# Antibody mutations at the interface with the RimO TRAM domain

The target was the TRAM domain of ribosomal protein uS12 methylthiotransferase RimO from Flavobacterium psychrophilum.

Target sequence: QEKLGQTFRCIIDRKEGGHFVGRTEFDSPDVDNEVLIDATKHYVKTGEFVNIKIIEATEFDLYGEPA

Starting antibody Fv, numbered sequentially along each chain: VH: EVQLVQSGAEVKKPGSSVKVSCKASGYTFTTYAISWVRQAPGQGLEWMGEILPVDGTAYYAQKFQGRVTITADESTSTAYMELSSLRSEDTAVYYCARVVHPYYEIDYWGQGTLVTVSS VL: NFMLTQPHSVSESPGKTVTISCTRSSGSIGRSFVQWYQQRPGSAPTTVIYRNNKRPSGVPDRFSGSIDSSSNSASLTISGLKTEDEADYYCQSSDRSLHIIVFGGGTKLTVL

Here is the predicted structure of the unmutated complex.
């Protein structure tokens, strides 16, 4: 995945179970991949932008941690 | 070193309950989930549910909803699984397992606890 | 909910290669990560592949994993089979919207 290792400015939309769900500032939740952040190890505030380093990916979703 | 150490084997009668413990060590207890997985003799692995110790939220497989309760005690770094209304088909080895979210990946397993349900 | 279907058993001679399949019944295999666990009789399972194709430290590189979106399946490939590879193998995946973990039915590998 070309995005692995890159850091994006992401807005955090919600918390689901054990993770936060966001999207990059250039994406929308209806069209683009979601960005997942482990909520057991990190806290990010919903509605705010956070820089997220992408550390894993699937065909559909990105996974990252606060940079 | 990460370890998950479970309580010892149990023999139970139908209709009773069992509570199995899983003591975690070697890591920060709240930073991983703990799943419970059972395996009947000669059978495959069956996920029962898990707990997120960071906030105490538990999730259950539909098959066990209403019969299983999964809890955690942060002060002792111990997770518990209680299964009620036991039947003979609940005879199995019960494992606790550490889950790495958000990947839903198990990286460490407990040694297993045999629960035998017989009249 | 979804199911992961594996062959019940596979067998092959030492030195050869086997592939164990794991087919997902609904939802895309590529939306979640797939893990593979090895279990010898009397022992707890141990991870041989995580996040589709990664090996934990200590797992030989003759173990490999892959996914195939067109068949909606994952595969565990073991090359250069050794008698010590004889074990049960389980695939595992998840669904984050339902917050569930699902195991395949397991495959007994015999090396003869």
């Amino acid at each position: 995945q070309e995005k692995l290792g890159q850091t994006f400015r992401c807005i955090i939309d919600r918390k689901e179970g054990g993770h936060f769900v966001g999207r990059t500032e250039f994406d929308s939740p209806d069209v683009d991949n979601e960005v997942l952040i482990d909520a057991t190890k990190h806290y990010v505030k919903t509605g705010e932008f956070v820089n997220i380093k992408i550390i894993e990916a699937t065909e559909f979703d990105l996974y990252g941690e606060p940079a | 070193e990460v370890q998950l150490v479970q309580s010892g084997a149990e023999v139970k009668k139908p209709g009773s309950s069992v509570k199995v413990s899983c003591k975690a060590s070697g890591y920060t207890f709240t930073t991983y989930a703990i799943s419970w997985v059972r395996q009947a003799p000669g059978q495959g692995l069956e996920w029962m549910g898990e707990i997120l110790p960071v906030d105490g939220t538990a999730y259950y497989a539909q098959k066990f909803q209403g019969r299983v309760t999964i809890t955690a005690d942060e002060s002792t770094s111990t997770a518990y699984m209680e299964l009620s209304s036991l039947r003979s088909e609940d005879t199995a080895v019960y494992y606790c397992a550490r889950v790495v979210h958000p990947y839903y990946e198990i990286d460490y397993w407990g040694q297993g606890t045999l629960v035998t349900v017989s009249s | 909910n979804f199911m992961l279907t594996q062959p019940h058993s596979v067998s092959e001679s030492p030195g050869k290669t086997v592939t164990i399949s794991c087919t997902r019944s609904s939802g895309s295999i590529g939306r979640s990560f797939v893990q593979w666990y090895q279990q010898r009789p009397g022992s707890a399972p141990t991870t041989v592949i995580y996040r589709n194709n990664k090996r934990p430290s200590g797992v030989p590189d003759r173990f490999s994993g892959s996914i195939d979106s067109s068949s909606n399946s994952a595969s565990l490939t073991i090359s250069g089979l050794k008698t010590e590879d004889e074990a049960d193998y389980y695939c595992q995946s998840s669904d984050r919207s339902l917050h569930i973990i699902v195991f395949g039915g397991g495959t007994k590998l015999t090396v003869l």

All structures and outcomes were predicted computationally, and none was tested by experiment.

## The heavy-chain loops and the target's acidic patch

Proline in place of heavy Leu52, glycine in place of heavy Pro102 and leucine in place of light Arg96 gave a far looser predicted binder than the starting design. The mutant could not be placed reliably. Leu52 had only grazed the target, but Pro102 in CDR-H3 had rested on target His19, Leu36, Asp38 and Tyr63. Arg96 in CDR-L3 had formed salt bridges with target Glu16, Glu34 and Asp61, which leucine cannot make.

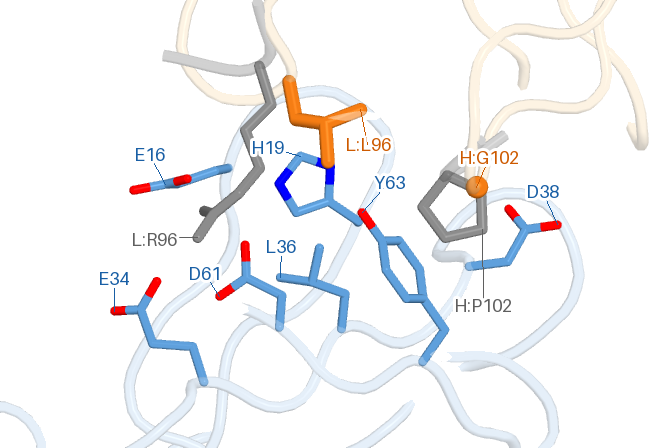
Leucine in place of light Arg96 and glycine in place of heavy Pro102 are overlaid on the earlier pose, with old side chains gray, new ones orange and target residues, including Glu16, His19 and Glu34, blue. Here and below, any dashes link polar atoms that lie close in one sampled model; the text goes by what most predictions agree on, which may be fewer bonds.

With proline in place of heavy Tyr32, asparagine in place of heavy Val54 and phenylalanine in place of heavy Tyr104, predicted affinity fell. Position 32 stopped packing against target Lys41, position 54 kept only a faint contact with target Thr40, and position 104 no longer brushed target His19. Heavy Thr31 also lost its backbone hydrogen bond to Lys41, perhaps because the adjacent proline reshaped CDR-H1.

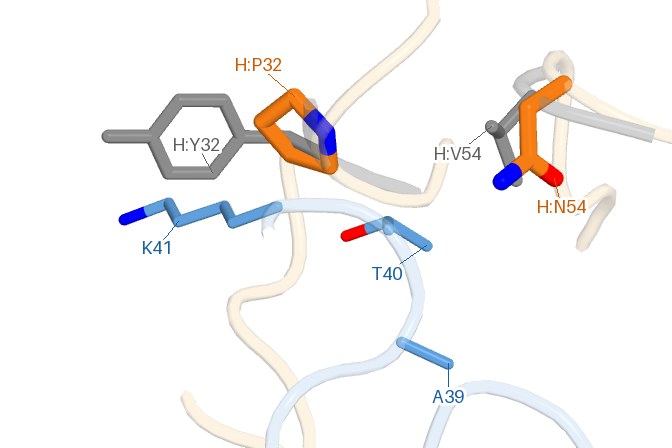
Asparagine in place of heavy Val54 and proline in place of heavy Tyr32 are shown with target Ala39, Thr40 and Lys41.

When glutamine in place of heavy Thr31, leucine in place of heavy Tyr104 and lysine in place of light Arg31 were introduced, predicted binding improved, and all were carried forward. Gln31 kept the backbone hydrogen bonds to target Thr40 and Lys41, while Leu104 made no lasting contact. Lys31 in CDR-L1 stayed against target Phe60 and added a salt bridge to Asp61, a plausible but unisolated source of the gain.

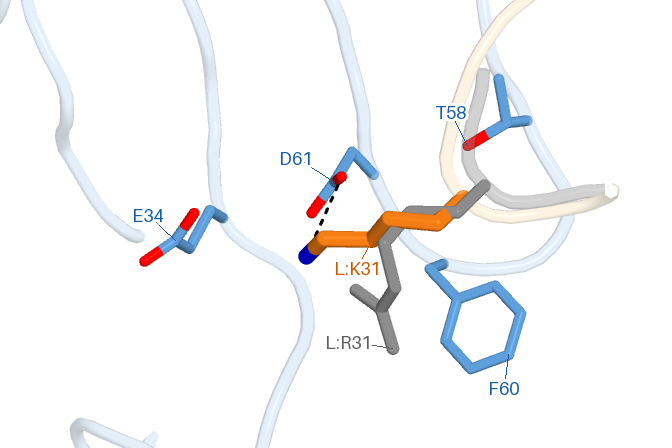
Lysine in place of light Arg31 is shown with target Glu34, Thr58, Phe60 and Asp61.

The mutant with isoleucine in place of heavy Val54, serine in place of light Lys31 and asparagine in place of light Ser32 was predicted to bind far worse than the best design so far. Its pose was uncertain. Val54 had lain against target Thr40, and Ser32 had skimmed target Thr58. Serine, short and neutral, probably could not replace the lysine's contacts with target Phe60 and Asp61.

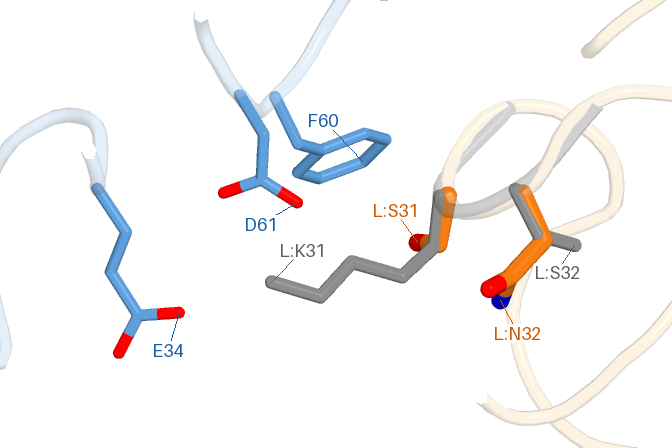
Serine in place of light Lys31 and asparagine in place of light Ser32 are overlaid on the earlier pose near target Phe60 and Asp61.

Arginine in place of each of heavy Tyr32, heavy Asp55 and light Lys54 produced a far looser predicted binder, with no dependable pose. The heavy-chain mutations put positive charge near target Lys41 and Lys15, suggesting repulsion. The CDR-L2 mutation preserved the charge that had paired with target Glu56.

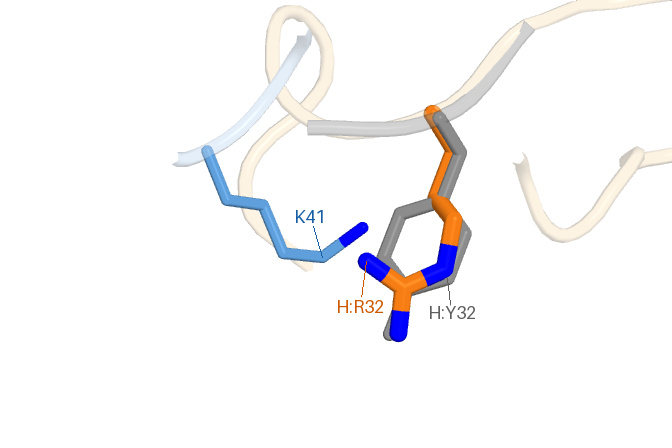
Arginine in place of heavy Tyr32 is overlaid on the earlier pose beside target Lys41.

## CDR-H3 near target Asp38 and Tyr63

With histidine in place of heavy Tyr59, threonine in place of heavy Tyr103 and glycine in place of light Ser32, computed affinity fell. Tyr59 and Ser32 had made only marginal contacts. Thr103 still met target Tyr63 but, lacking the aromatic ring, no longer reached Glu56. Light Phe33 and Arg51 also lost some packing, and light Ser69 lost its hydrogen bond to target Glu59.

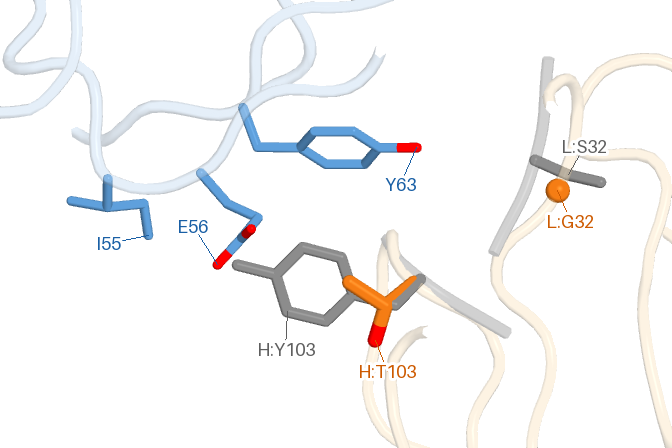
Threonine in place of heavy Tyr103 and glycine in place of light Ser32 are shown with target Ile55, Glu56 and Tyr63.

When asparagine in place of heavy His101 was introduced alone, predicted binding declined. The histidine had leaned on target Gly18, whereas the smaller amide lay against Thr40 without hydrogen bonding to the target, possibly leaving its polar groups unsatisfied.

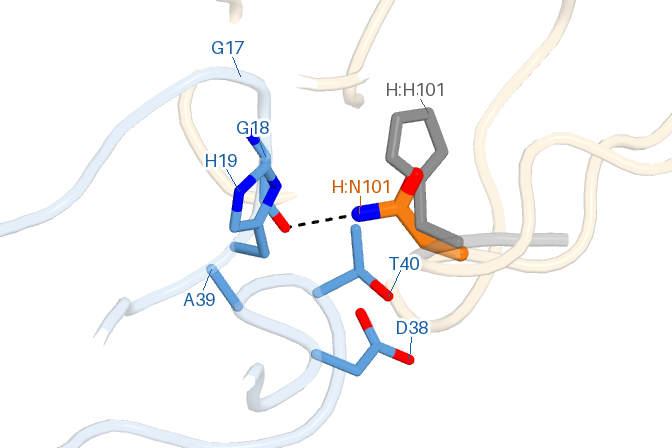
Asparagine in place of heavy His101 is shown with target Gly18, Asp38 and Thr40.

The mutant combining asparagine in place of heavy His101, serine in place of heavy Pro102 and arginine in place of light Lys31 looked like a better binder in the predictions and became the best design so far. Asn101 now hydrogen bonded to target Asp38 and the Gly18 backbone. Ser102 gave up proline's packing against target His19 and Tyr63 but made backbone hydrogen bonds to His19 and Asp38. Arg31 kept the lysine's contacts, although light Arg96 lost its bridge to target Asp61. Since asparagine alone had been unfavorable, removing proline may have enabled this network by freeing a backbone NH and relaxing the loop.

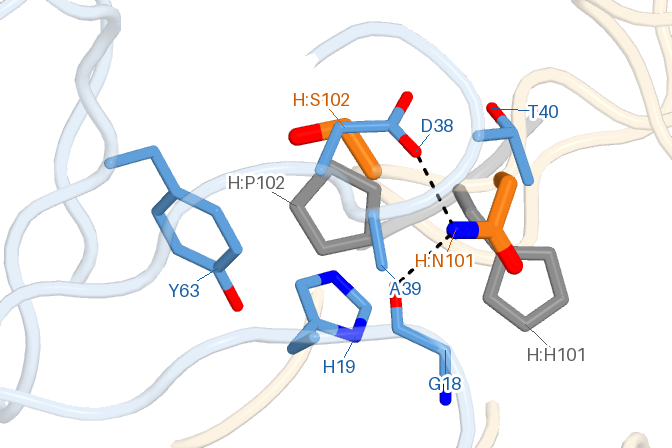
Asparagine in place of heavy His101 and serine in place of heavy Pro102 are shown with target Gly18, His19 and Asp38.

Glutamate in place of heavy Val54, histidine in place of heavy Asn101 and proline in place of heavy Ser102 yielded a looser predicted binder. Glu54 traded packing against target Thr40 for a salt bridge with Lys15, while the CDR-H3 hydrogen bonds disappeared. Light Arg31 was still present, which supported the inference that the loop's network mattered.

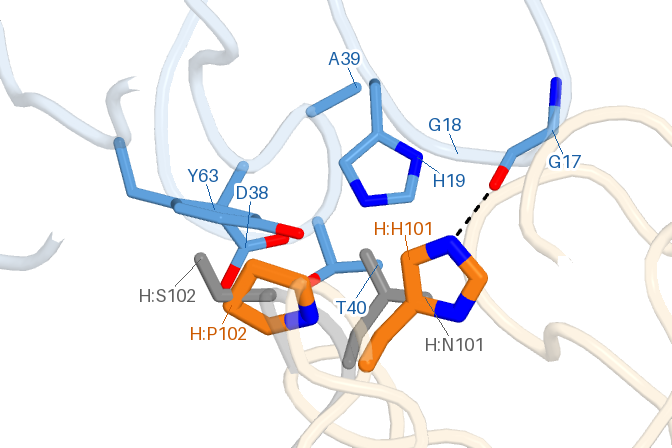
Histidine in place of heavy Asn101 and proline in place of heavy Ser102 are shown with target His19, Asp38 and Tyr63.

## Charged and aromatic contacts across both chains

With aspartate in place of heavy Asn101 and leucine in place of both light Arg31 and light Arg96, predicted affinity fell sharply. No reliable complex emerged. Aspartate probably clashed in charge with target Asp38, and the leucines could not sustain the salt bridges to target Glu16, Glu34 and Asp61.

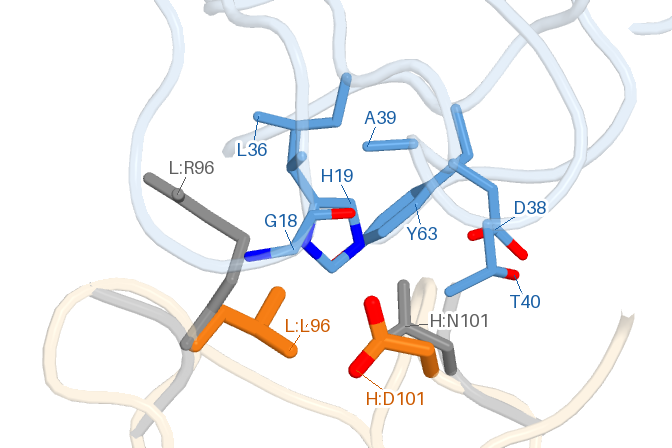
Leucine in place of light Arg96 and aspartate in place of heavy Asn101 are overlaid on the earlier pose near target His19, Leu36 and Asp38.

When tyrosine in place of heavy Ser102, serine in place of light Phe33 and asparagine in place of light Lys54 were introduced, modelled binding declined steeply. The pose was doubtful, but tyrosine may have crowded target Asp38. The other mutations removed a CDR-L1 ring that had covered target Glu56, Ala57, Thr58 and Tyr63, and a charge paired with Glu56.

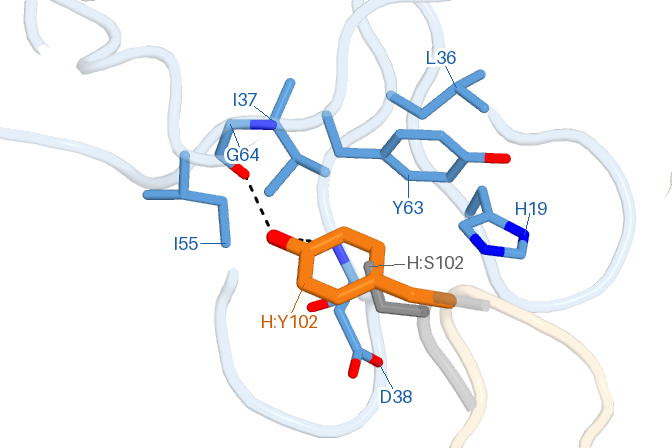
Tyrosine in place of heavy Ser102 is shown with target His19, Leu36, Asp38 and Tyr63.

The mutant with glycine in place of heavy Leu52, serine in place of heavy Asn101 and histidine in place of heavy Tyr103 looked far worse in predicted binding. Its placement was unresolved. Each residue became smaller, plausibly costing Leu52's contact with target Thr40, Asn101's hydrogen bonds and Tyr103's packing against target Glu56 and Tyr63.

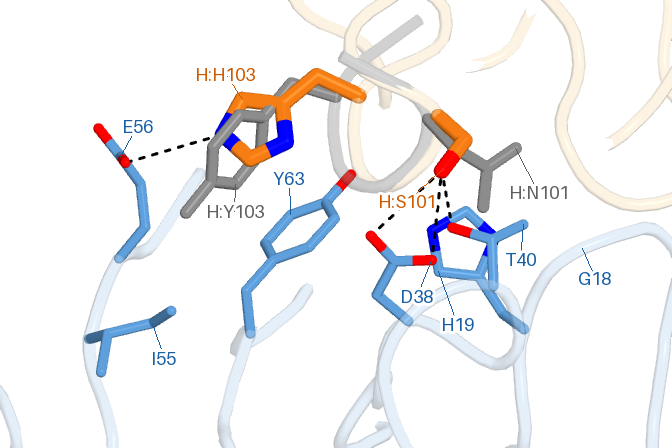
Serine in place of heavy Asn101 and histidine in place of heavy Tyr103 are shown with target Asp38, Glu56 and Tyr63.

Glycine in place of heavy Asp55, arginine in place of heavy Tyr59 and tryptophan in place of light Arg31 made a far looser predicted binder, again without a trustworthy pose. In CDR-H2, Asp55 had paired with target Lys15 and Tyr59 had rested on Gly17. Losing the aspartate, along with the arginine that bridged to target Asp61, probably weakened charge complementarity.

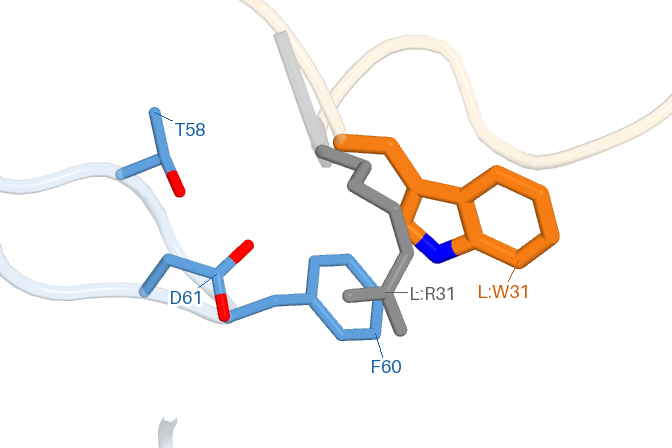
Tryptophan in place of light Arg31 is overlaid on the earlier pose near target Thr58, Phe60 and Asp61.

With histidine in place of heavy Tyr103, leucine in place of light Phe33 and tryptophan in place of light Arg96, expected affinity dropped greatly. The binding mode was uncertain. The rings that had met target Glu56 and Tyr63 were replaced, and bulky, neutral tryptophan seemed a poor partner for target Glu16 and Glu34.

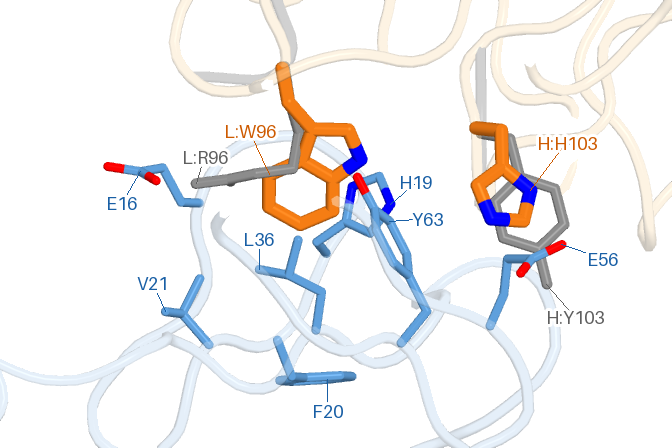
Tryptophan in place of light Arg96 and histidine in place of heavy Tyr103 are overlaid on the earlier pose near target Glu16, Glu56 and Tyr63.

## CDR-H3 around target His19

When tyrosine in place of heavy Leu104 was introduced alone, predicted binding improved, and the mutation was kept. The restored ring packed against target His19, where leucine had made no stable contact, and the salt bridge to target Asp61 passed from light Arg31 to light Arg96. The earlier mutant that brought in leucine may therefore have improved despite it.

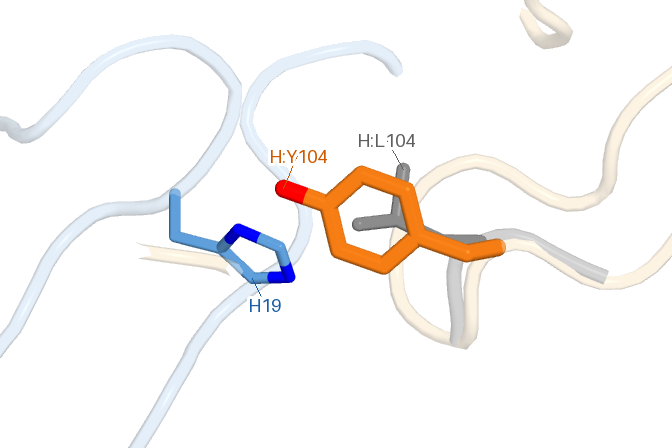
Tyrosine in place of heavy Leu104 is shown with target His19.

The mutant with alanine in place of heavy Tyr104 was predicted to bind worse than the best design so far. Alanine lost the contact with target His19, and a new hydrogen bond from heavy Ser102 to that histidine apparently did not compensate.

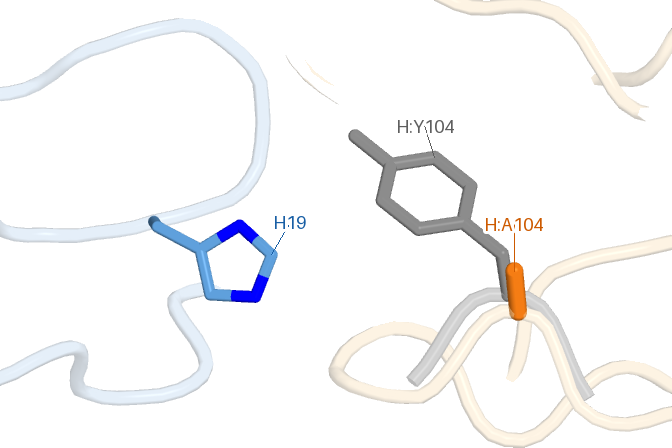
Alanine in place of heavy Tyr104 is shown with target His19.

Methionine in place of heavy Gln31, arginine in place of heavy Asn101 and proline in place of heavy Ser102 gave a far looser predicted binder that could not be positioned with confidence. Methionine could in principle keep Gln31's backbone hydrogen bonds, so disruption of the network around target Gly18, His19 and Asp38 seemed the likelier cause.

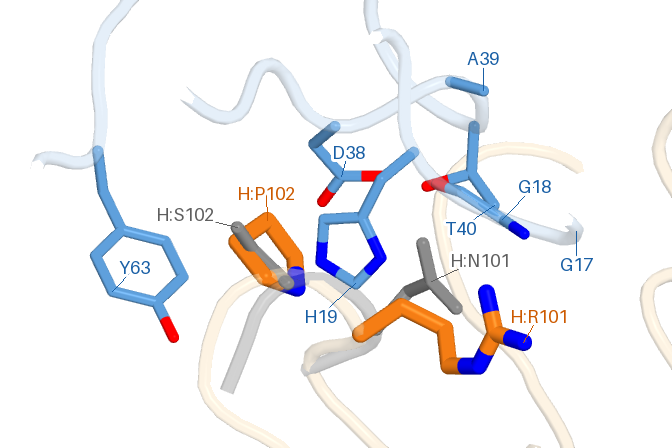
Arginine in place of heavy Asn101 and proline in place of heavy Ser102 are overlaid on the earlier pose near target Gly18, His19 and Asp38.

## The whole interface

The best design overall carried glutamine in place of heavy Thr31, asparagine in place of heavy His101 and serine in place of heavy Pro102. Its interface was modelled with confidence, and it was predicted to bind far better than the starting design.

Final sequence: VH: EVQLVQSGAEVKKPGSSVKVSCKASGYTFTQYAISWVRQAPGQGLEWMGEILPVDGTAYYAQKFQGRVTITADESTSTAYMELSSLRSEDTAVYYCARVVNSYYEIDYWGQGTLVTVSS VL: NFMLTQPHSVSESPGKTVTISCTRSSGSIGRSFVQWYQQRPGSAPTTVIYRNNKRPSGVPDRFSGSIDSSSNSASLTISGLKTEDEADYYCQSSDRSLHIIVFGGGTKLTVL

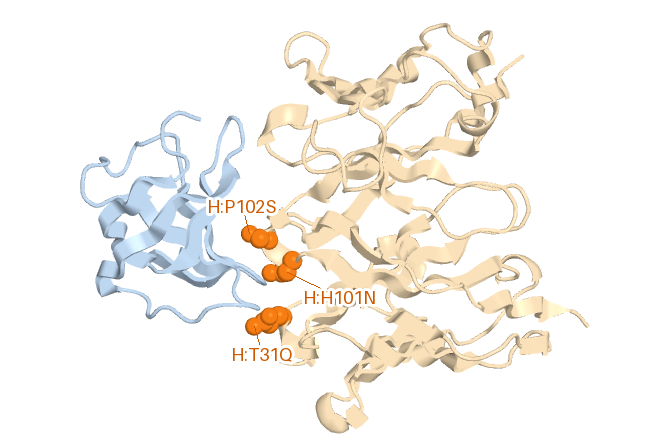
The final complex is shown with the target pale blue, the binder pale orange and side chains that differ from the start as orange spheres.

The predictions favored compact polar residues in CDR-H3, with heavy Asn101 and Ser102 together hydrogen bonding to target Gly18, His19 and Asp38. Heavy Tyr104, against His19, outperformed both leucine and alanine in single mutations. Evidence elsewhere came from combined mutations. It favored aromatic heavy Tyr103 and light Phe33 over target Glu56 and Tyr63, and aliphatic heavy Leu52 and Val54 against target Thr40, while heavy position 31 hydrogen bonded through backbone with either threonine or glutamine.

The predictions also favored complementary charges: light Arg96 at target Glu16, Glu34 and Asp61, arginine or lysine at light 31 beside target Phe60, light Arg51 and Lys54 at target Glu56, and heavy Asp55 at target Lys15. They disfavored mutants that removed such charges, shrank the aromatic contacts, placed arginine near the target's lysines, or put charge at heavy 101 or bulk or proline at heavy 102.